The starting design is a helical minibinder of 63 residues, directed at a pyridoxamine 5'-phosphate oxidase N-terminal domain-containing protein from Ktedonobacterales. All structures and binding outcomes here are predictions, with no experiment behind them.

Target sequence: MSHIPASHLDILQAPALAYMATLGPKGDPQVSAVWLLWDGTHLLFAFQKKRQKYRNLLRDPRVSIALTDPANPYRALEIRGRVVRMDGDPDFQFIDAASQKYLGRASTPEERGPAEERVVIVVKPERVIAFPPEDK

Starting design: SFVEKLNEETSLIERLAALPALKKSGYSKEEKEKVAKEIAKLMIEYADVEPGEGAFLVKEVVQ

The predicted pose of the binder on its target:
């Protein structure tokens, strides 16, 4: 199943810290905390090109993402997907939108880093596992 | 070195495991913020975390 069940869409819209798994140079799993935005079709992530996960995704576009409902940690999503596009963020529009979701404010210059380092990672969900299982 | 990175990563893992306990502790908001900022700095430097995500972790510890 590759769609996000309606019963759990609220988790993607909430300011829930997510954990992104990527594959390192030896096929080794690596995981780090990330913000995410959901646009109705794709999962969107932003970080700097200096991050190890950026280099991992250039080599292997496969990604796994886990997050829980901040209000009820027994509600969770695991999303297996693939990077389908990488975009710049030259006007910081994406990092500001993510910062507004999570911090309630725009990003700071220190948080942004240089514009040429910004990347927006666009992920297509391929398999979605919801806990507890979705309602029918 | 490899050993130095392992020691730093192990120390960070131990500090991350302490964040829920720090949040629930009787320490002042200022004391919680100071510790959380130190952990966030280590996450940004050693755990592949962006500064914004680090700031969010500090916010979550201090409310």
């Amino acid at each position: 199943m590759s769609h996000i069940p309606a019963s759990h869409l609220d988790i993607l819209q909430a300011p829930a810290l997510a954990y992104m798994a990527t594959l390192g140079p030896k096929g080794d799993p690596q995981v780090s905390a990330v913000w995410l935005l959901w646009d109705g079709t794709h999962l969107l992530f932003a970080f700097q090109k200096k991050r190890q996960k950026y280099r991992n995704l250039l080599r292997d576009p496969r990604v796994s993402i886990a997050l829980t409902d901040p209000a009820n940690p027994y509600r969770a999503l695991e999303i297996r997907g693939r990077v389908v596009r990488m975009d710049g963020d030259p006007d910081f529009q994406f990092i500001d939108a993510a910062s507004q979701k999570y911090l309630g404010r725009a990003s700071t210059p220190e948080e942004r880093g240089p514009a040429e380092e910004r990347v927006v990672i666009v992920v297509k969900p391929e398999r979605v596992i919801a806990f507890p299982p979705e309602d029918k | 070195s490899f050993v130095e990175k392992l020691n730093e990563e192990t120390s960070l893992i131990e500090r991350l495991a302490a964040l829920p306990a720090l949040k629930k502790s009787g320490y002042s908001k200022e004391e919680k913020e100071k510790v959380a900022k130190e952990i966030a700095k280590l996450m940004i430097e050693y755990a592949d975390v962006e500064p914004g995500e680090g700031a969010f972790l500090v916010k979550e510890v201090v409310q």

The binder sits on the target through the end of its second helix, the following loop and its third helix. Backbone groups of binder I44 and V49 hydrogen-bond to target R51, while binder D48 and E50 form salt bridges with target K53, R51 and R118. In the third helix, binder P51 rests against target E111 and binder E53 against target V34 and W35. Binder A55, F56, L57 and K59 cover a largely nonpolar patch made of target P15, L17, W35, Y102 and L103.

## Design 1: V61A

Binder V61, in the third helix, has no persistent contact with the target. The V61A substitution is predicted to reduce affinity sharply, so the starting design remains the current lead.

A61 also stays clear of the target, but binder K59 no longer packs against target L103. The smaller side chain may shift the end of the helix in this sequence, although that small change hardly explains so large a drop.

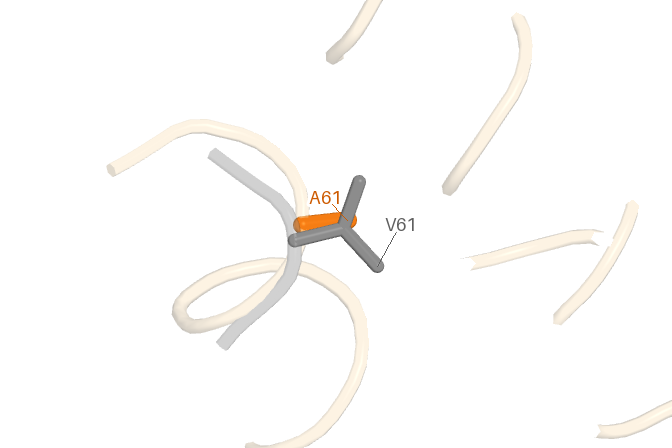
V61A, with no target residue near enough to draw; close-ups show the old side chain in gray, the new one in orange and target residues in blue. Dashes in these pictures mark polar contacts in a single prediction; some don't hold up in repeat predictions, and the text doesn't count them.

## Design 2: D48E/F56S/L57F

Binder D48 pairs with target K53 and hydrogen-bonds to the backbone of target Q52 and K53. Binder F56 spans the nonpolar patch, and L57 touches target L17. Against the current lead, D48E/F56S/L57F likely loses on binding by a wide margin.

No reliable placement on the target emerges. Serine gives up the aromatic surface, and glutamate may overreach the backbone groups that aspartate meets, but the three effects cannot be separated.

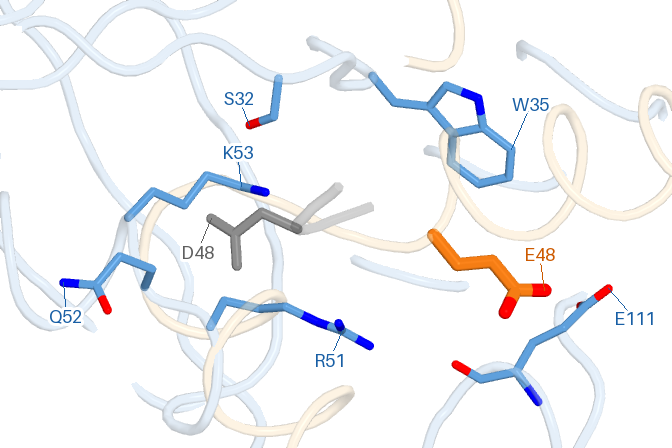
D48E laid onto the earlier design's pose, near target R51, Q52 and K53.

## Design 3: I13A

Binder I13 lies in the first helix and makes no lasting target contact. Variant I13A is predicted to be strongly affinity-lowering and is not kept.

The binder no longer settles into a dependable position. Since no direct contact is removed, the interface does not account for the result.

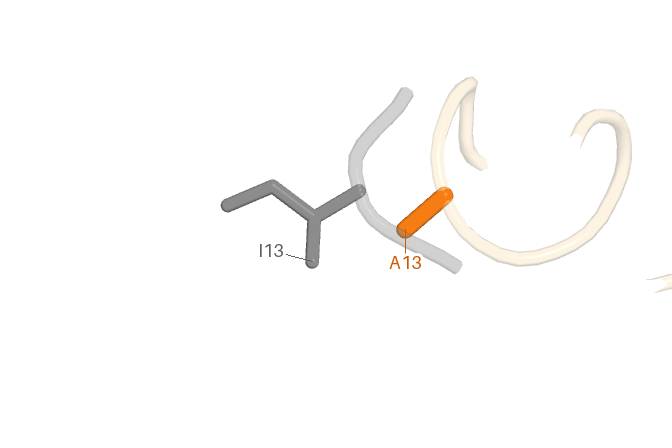
I13A, with no target residue close enough to draw.

## Design 4: I13A/R15Y/A47Q

Binder I13 and R15, in the first helix, have no regular target partners, and A47 in the loop only grazes target S32. Relative to the current lead, I13A/R15Y/A47Q is predicted to favor complex formation. It becomes the current lead, and all three substitutions carry forward.

A13 and Y15 remain off the interface, and Q47 still just brushes target S32, so their contacts leave the gain unexplained. I13A fares very badly alone, which suggests that R15Y, A47Q or both change its effect. Neither can be credited individually.

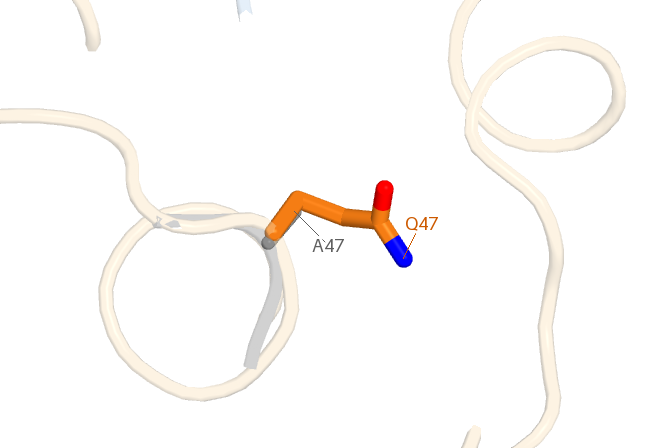
A47Q, with no target residue within drawing range.

## Design 5: I44K/G52F/A55R

Binder I44 bonds to target R51 through its backbone. Binder G52 lightly touches target W35, L103 and E111, and A55 lies against target L103. When I44K/G52F/A55R is introduced into the current lead, predicted binding declines steeply.

The model finds no convincing complex. Two very small residues facing the target become large ones, so crowding is a plausible cause, and the added positive charge may also suit this basic site poorly.

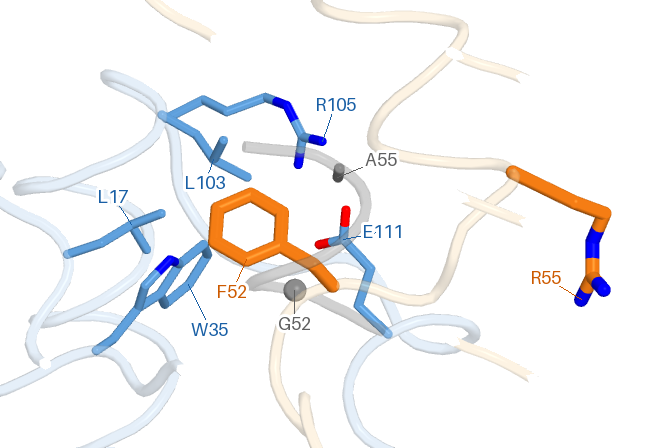
G52F and A55R with target L17, W35, L103, R105 and E111.

## Design 6: D48L/A55K/F56Y

Binder D48 holds target Q52 and K53, A55 meets target L103, and F56 in the current lead contacts target L17, W35, Y102 and L103. The D48L/A55K/F56Y variant is expected to bind far more weakly than the current lead.

Its position on the target is uncertain. Leucine cannot supply aspartate's salt bridge or side-chain hydrogen bonds, and lysine adds bulk and charge beside a leucine. With those changes present, little can be concluded about tyrosine at binder position 56.

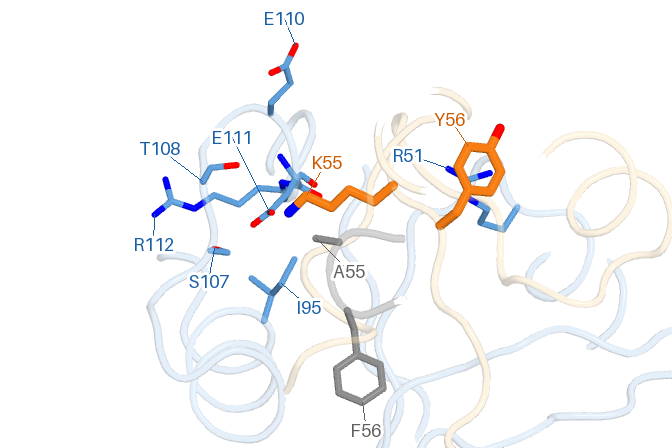
F56Y and A55K laid onto the earlier design's pose, with target residues including R51, I95, E110 and E111.

## Design 7: F56E

The ring of binder F56 sits among target L17, W35, Y102 and L103. The F56E substitution greatly reduces predicted affinity for the target.

No trustworthy binding mode remains, and here a single change is responsible. Glutamate probably fails because it removes the ring's packing and brings a charge into a nonpolar patch, where shedding water is costly.

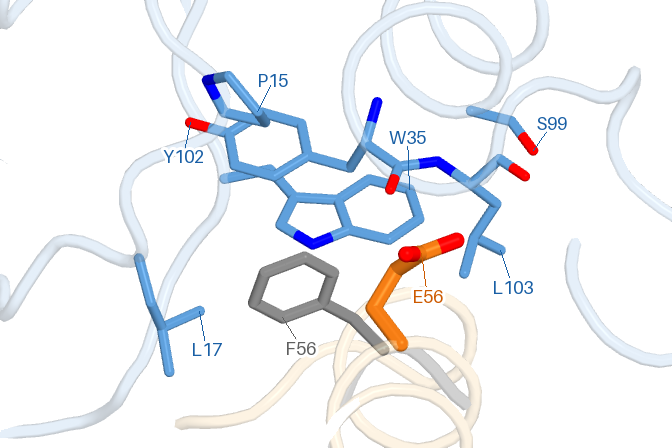
F56E laid onto the earlier design's pose, among target P15, L17, W35, S99, Y102 and L103.

## Design 8: E50W

Binder E50, in the loop, forms salt bridges with target R51 and R118, hydrogen-bonds to the side chain and backbone of target Q48, and packs against target F47. Against the current lead, E50W likely loses heavily on binding.

The variant cannot be placed with confidence. A carboxylate is well suited to a site lined with arginines and hydrogen-bond donors, whereas a bulky, neutral indole presumably leaves those groups unsatisfied.

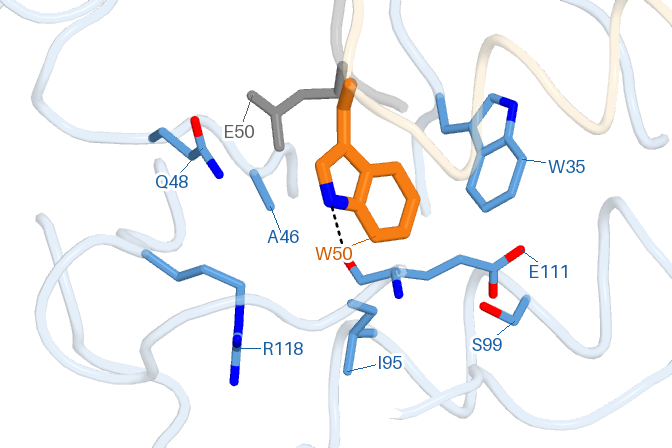
E50W with nearby target residues, including W35, Q48, I95 and R118.

## Design 9: L16I/D48E/A55T

In the current lead, binder L16 of the first helix rests on target Y19. Binder D48 engages target R51, Q52 and K53, and A55 touches target L103. Variant L16I/D48E/A55T is computed to be severely affinity-lowering.

Although the substitutions look conservative, no well-defined complex results. Glutamate keeps the charge but changes its reach, while isoleucine and threonine bring beta-branching, which helices accommodate less readily. Any of these could contribute.

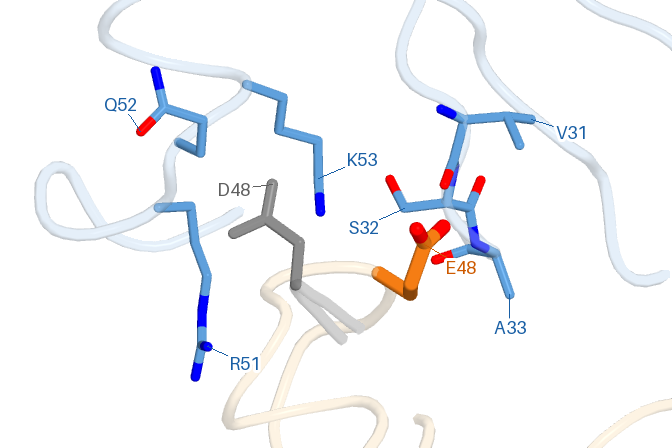
D48E laid onto the earlier design's pose, beside target V31, S32, A33, R51, Q52 and K53.

## Design 10: Q47T/E50K/A55V

Binder Q47 skims target S32, E50 pairs with target R51 and R118, and A55 sits against target L103. Relative to the current lead, Q47T/E50K/A55V is predicted to strongly disfavor complex formation.

The bound arrangement becomes unreliable. Charge reversal is the likeliest cause, because it turns attraction to the target arginines into repulsion, though the other two substitutions may add to the loss.

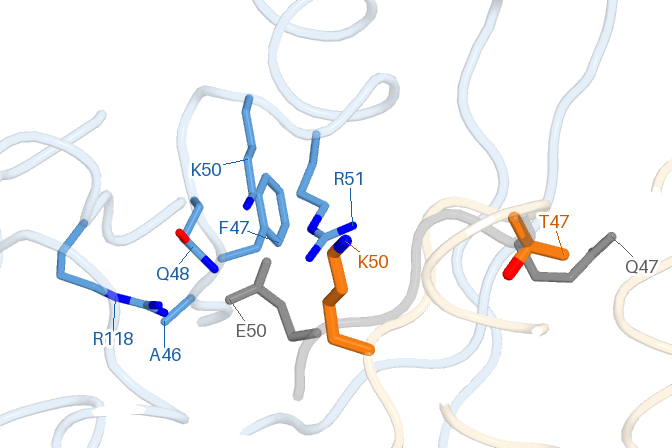
E50K and Q47T laid onto the earlier design's pose, near target F47, Q48, R51 and R118.

## Design 11: E53S/A55K/F56L

Binder E53 lies along target V34 and W35 and hydrogen-bonds to the W35 backbone. Binder A55 and F56 share target L103, with F56 also reaching target L17, W35 and Y102. When E53S/A55K/F56L enters the current lead, modelled binding falls drastically.

No credible placement is found. Serine may be too short to reach the target backbone, leucine offers less surface than phenylalanine, and lysine may crowd target L103. The combination does not reveal which matters most.

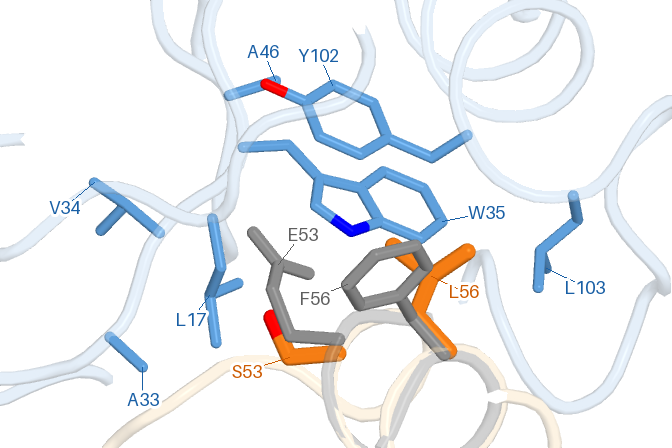
E53S and F56L laid onto the earlier design's pose, with target residues including L17, V34, W35, Y102 and L103.

## Design 12: L12V/E50R/K59D

Binder L12, in the first helix, touches target V31. Binder E50 faces target R51 and R118, and K59 hydrogen-bonds to the backbone of target Y102. The L12V/E50R/K59D variant is expected to show much weaker binding than the current lead.

The model cannot settle on a complex. Arginine at binder position 50 probably repels the target arginines, consistent with the earlier lysine design. Aspartate also lacks lysine's ability to donate a hydrogen bond to a backbone carbonyl.

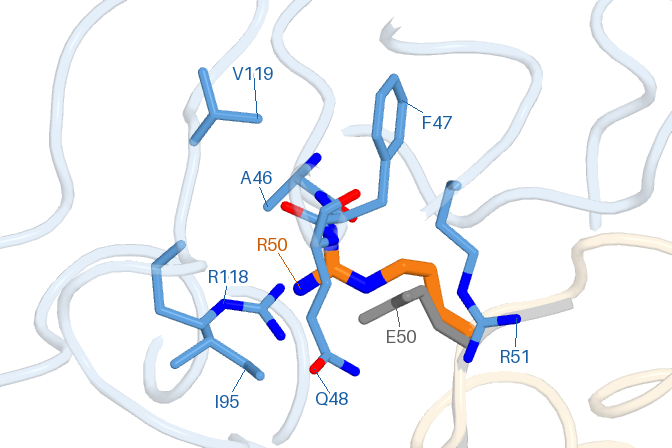
E50R laid onto the earlier design's pose, near target F47, Q48, R51 and R118.

## Design 13: P20E

Binder P20 sits in the first helix without a consistent target contact. The P20E substitution is predicted to enhance affinity, and it joins I13A/R15Y/A47Q in the new current lead.

E20 does not engage the target either, but binder L12 now also packs against target Y19. Proline lacks the amide hydrogen used in helical hydrogen bonding, so replacing it may let the first helix sit better. A more negative binder might also suit the basic site.

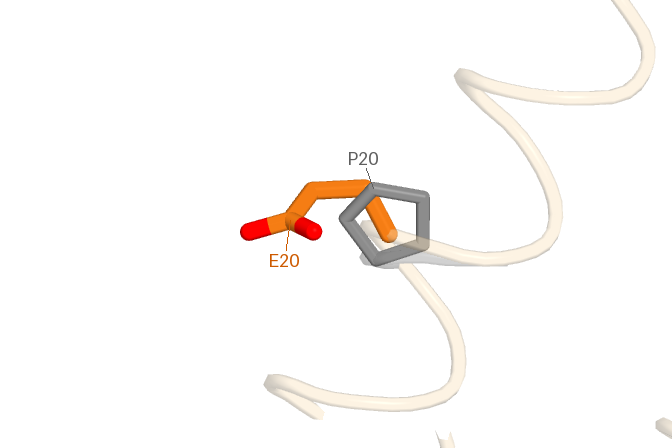
P20E, with no target residue near enough to show.

## Design 14: T10S/E60Q/V61A

Binder T10, in a loop, and E60 and V61, in the third helix, all lack sustained target contacts. Against the current lead, T10S/E60Q/V61A likely ties on binding, and the lead is unchanged.

The new residues stay off the interface too. V61A is very costly in the starting design yet tolerated in this combination, so its effect appears to depend on the surrounding sequence.

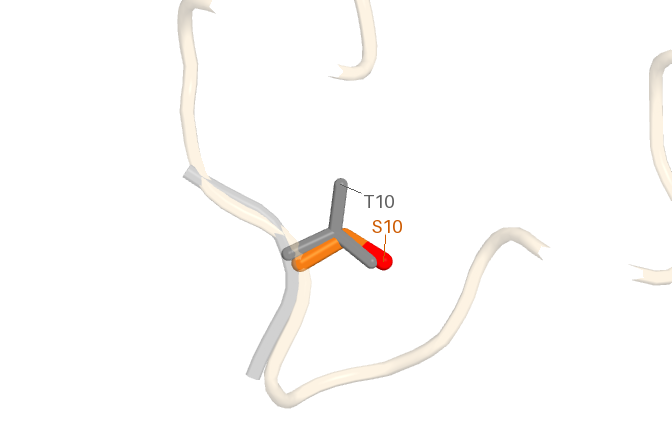
T10S, with no target residue close enough to appear.

## Design 15: Q47I

Binder Q47, just ahead of the loop's acidic residues, makes only glancing contact with target S32. Variant Q47I is predicted to be affinity-lowering and is set aside.

I47 touches target S32 just as lightly, so the contacts offer no explanation. A branched, nonpolar side chain may suit the local backbone less well than glutamine.

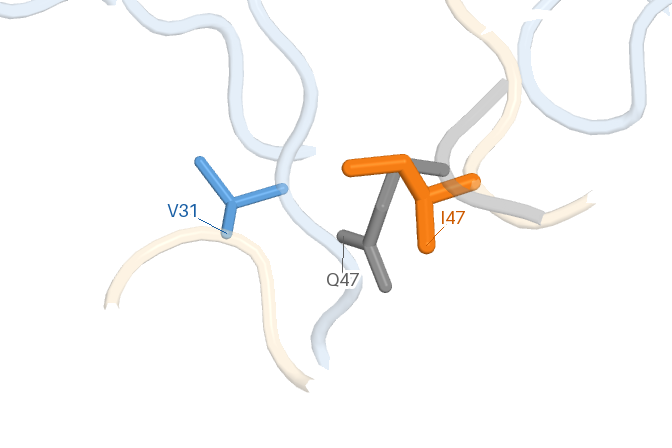
Q47I beside target V31.

## Design 16: P51D/E53Q/F56W

Binder P51 rests on target E111, E53 bonds to the backbone of target W35, and F56 occupies the nonpolar patch. Relative to the current lead, P51D/E53Q/F56W seems to greatly disfavor complex formation in the predictions.

Binder D51 still touches target E111 and gains a salt bridge with target R51. Binder Q53 keeps its packing but bonds to the backbone of target A33 instead. Binder W56 retains the patch contacts and adds a hydrogen bond to the target Y102 backbone, while binder L12 gains contact with target S32.

Meanwhile, binder E50 loses its hydrogen bond to the side chain of target Q48, and binder K59 loses its bond to target Y102. The new contacts may come at the expense of better ones, and aspartate beside target E111 may be unfavorable.

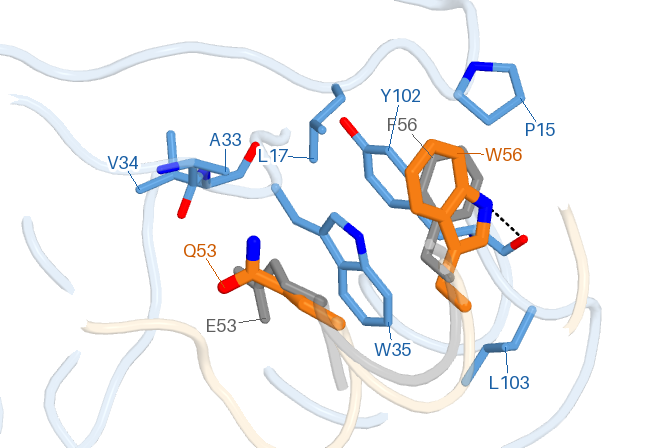
F56W and E53Q with target P15, L17, A33, V34, W35, Y102 and L103.

## Design 17: E50D/F56Q/L57P

Binder E50 reaches target Q48, R51 and R118, while F56 covers the nonpolar patch and L57 meets target L17. When E50D/F56Q/L57P is introduced into the current lead, predicted binding drops a long way.

There is no dependable model of the complex. Aspartate may fall short of its partners, glutamine makes the patch contact polar, and proline probably distorts the third helix. Aspartate alone therefore remains untested.

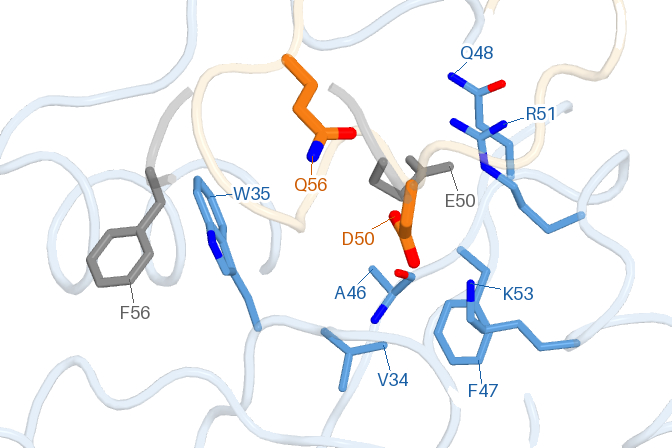
E50D and F56Q with target residues including W35, F47, Q48 and R51.

## Design 18: Q47L/P51A/G52R

Binder Q47 brushes target S32, P51 packs against target E111, and G52 lies just within reach of target W35, L103 and E111. The Q47L/P51A/G52R variant is expected to bind much less well than the current lead.

Its placement is unresolved. As with the earlier phenylalanine, there may be no room for arginine at binder position 52, and losing proline could loosen the start of the third helix. Neither effect is isolated.

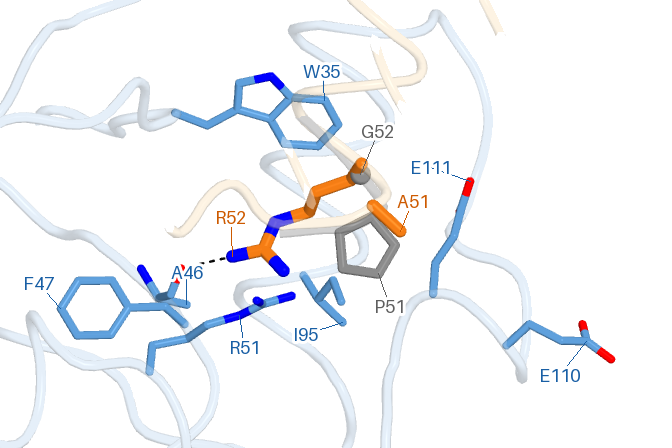
G52R and P51A with target residues including W35, R51, E110 and E111.

## Design 19: E60Q

Binder E60, in the third helix, has no stable partner on the target. The E60Q substitution is predicted to be roughly neutral for affinity and is not carried forward.

Q60 makes no lasting contact either. Together with design 14, this suggests that the charge here contributes little.

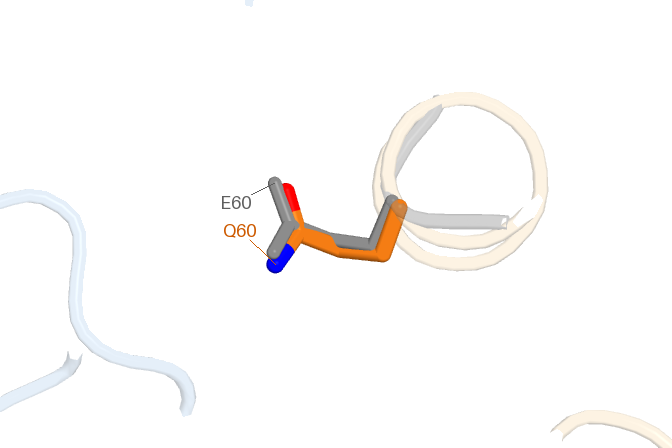
E60Q, with no target residue in drawing range.

## What the target favors

The best design overall is design 13, which carries I13A/R15Y/P20E/A47Q. Its modelled interface is confident, and its predicted binding is far better than that of the starting design.

Final design: SFVEKLNEETSLAEYLAALEALKKSGYSKEEKEKVAKEIAKLMIEYQDVEPGEGAFLVKEVVQ

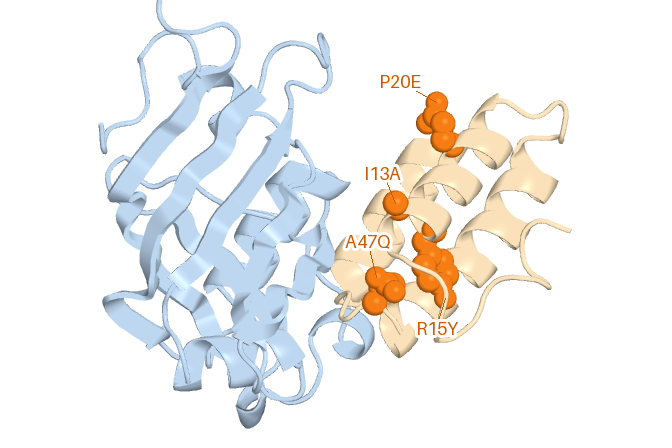
The whole final complex, with the target in pale blue, the binder in pale orange and side chains that differ from the start as orange spheres.

The predictions favor an acidic loop against the target's basic residues and an aromatic ring on its nonpolar patch. Single substitutions give the firmest support to binder E50, facing target Q48, R51 and R118, and binder F56, among target L17, W35, Y102 and L103. Binder D48 at target K53 and binder E53 at the target W35 backbone also look worth keeping, though they are only changed in combinations.

Around these, the models favor small residues at binder positions 52 and 55, proline at 51, leucine at 57 and a hydrogen-bond donor such as lysine at 59, again without isolated tests. The backbone of binder I44 and V49 should stay within reach of target R51, and binder L12 and L16 supply nonpolar contact with target Y19 and V31.

The predictions argue against bulk or positive charge at binder position 50, polar residues at 56, large side chains at 52 and 55, and isoleucine in place of Q47. All the retained substitutions lie at positions with little or no target contact. The favored approach is therefore to preserve the contacting residues and adjust the supporting structure, checking each substitution in the sequence where it will be used.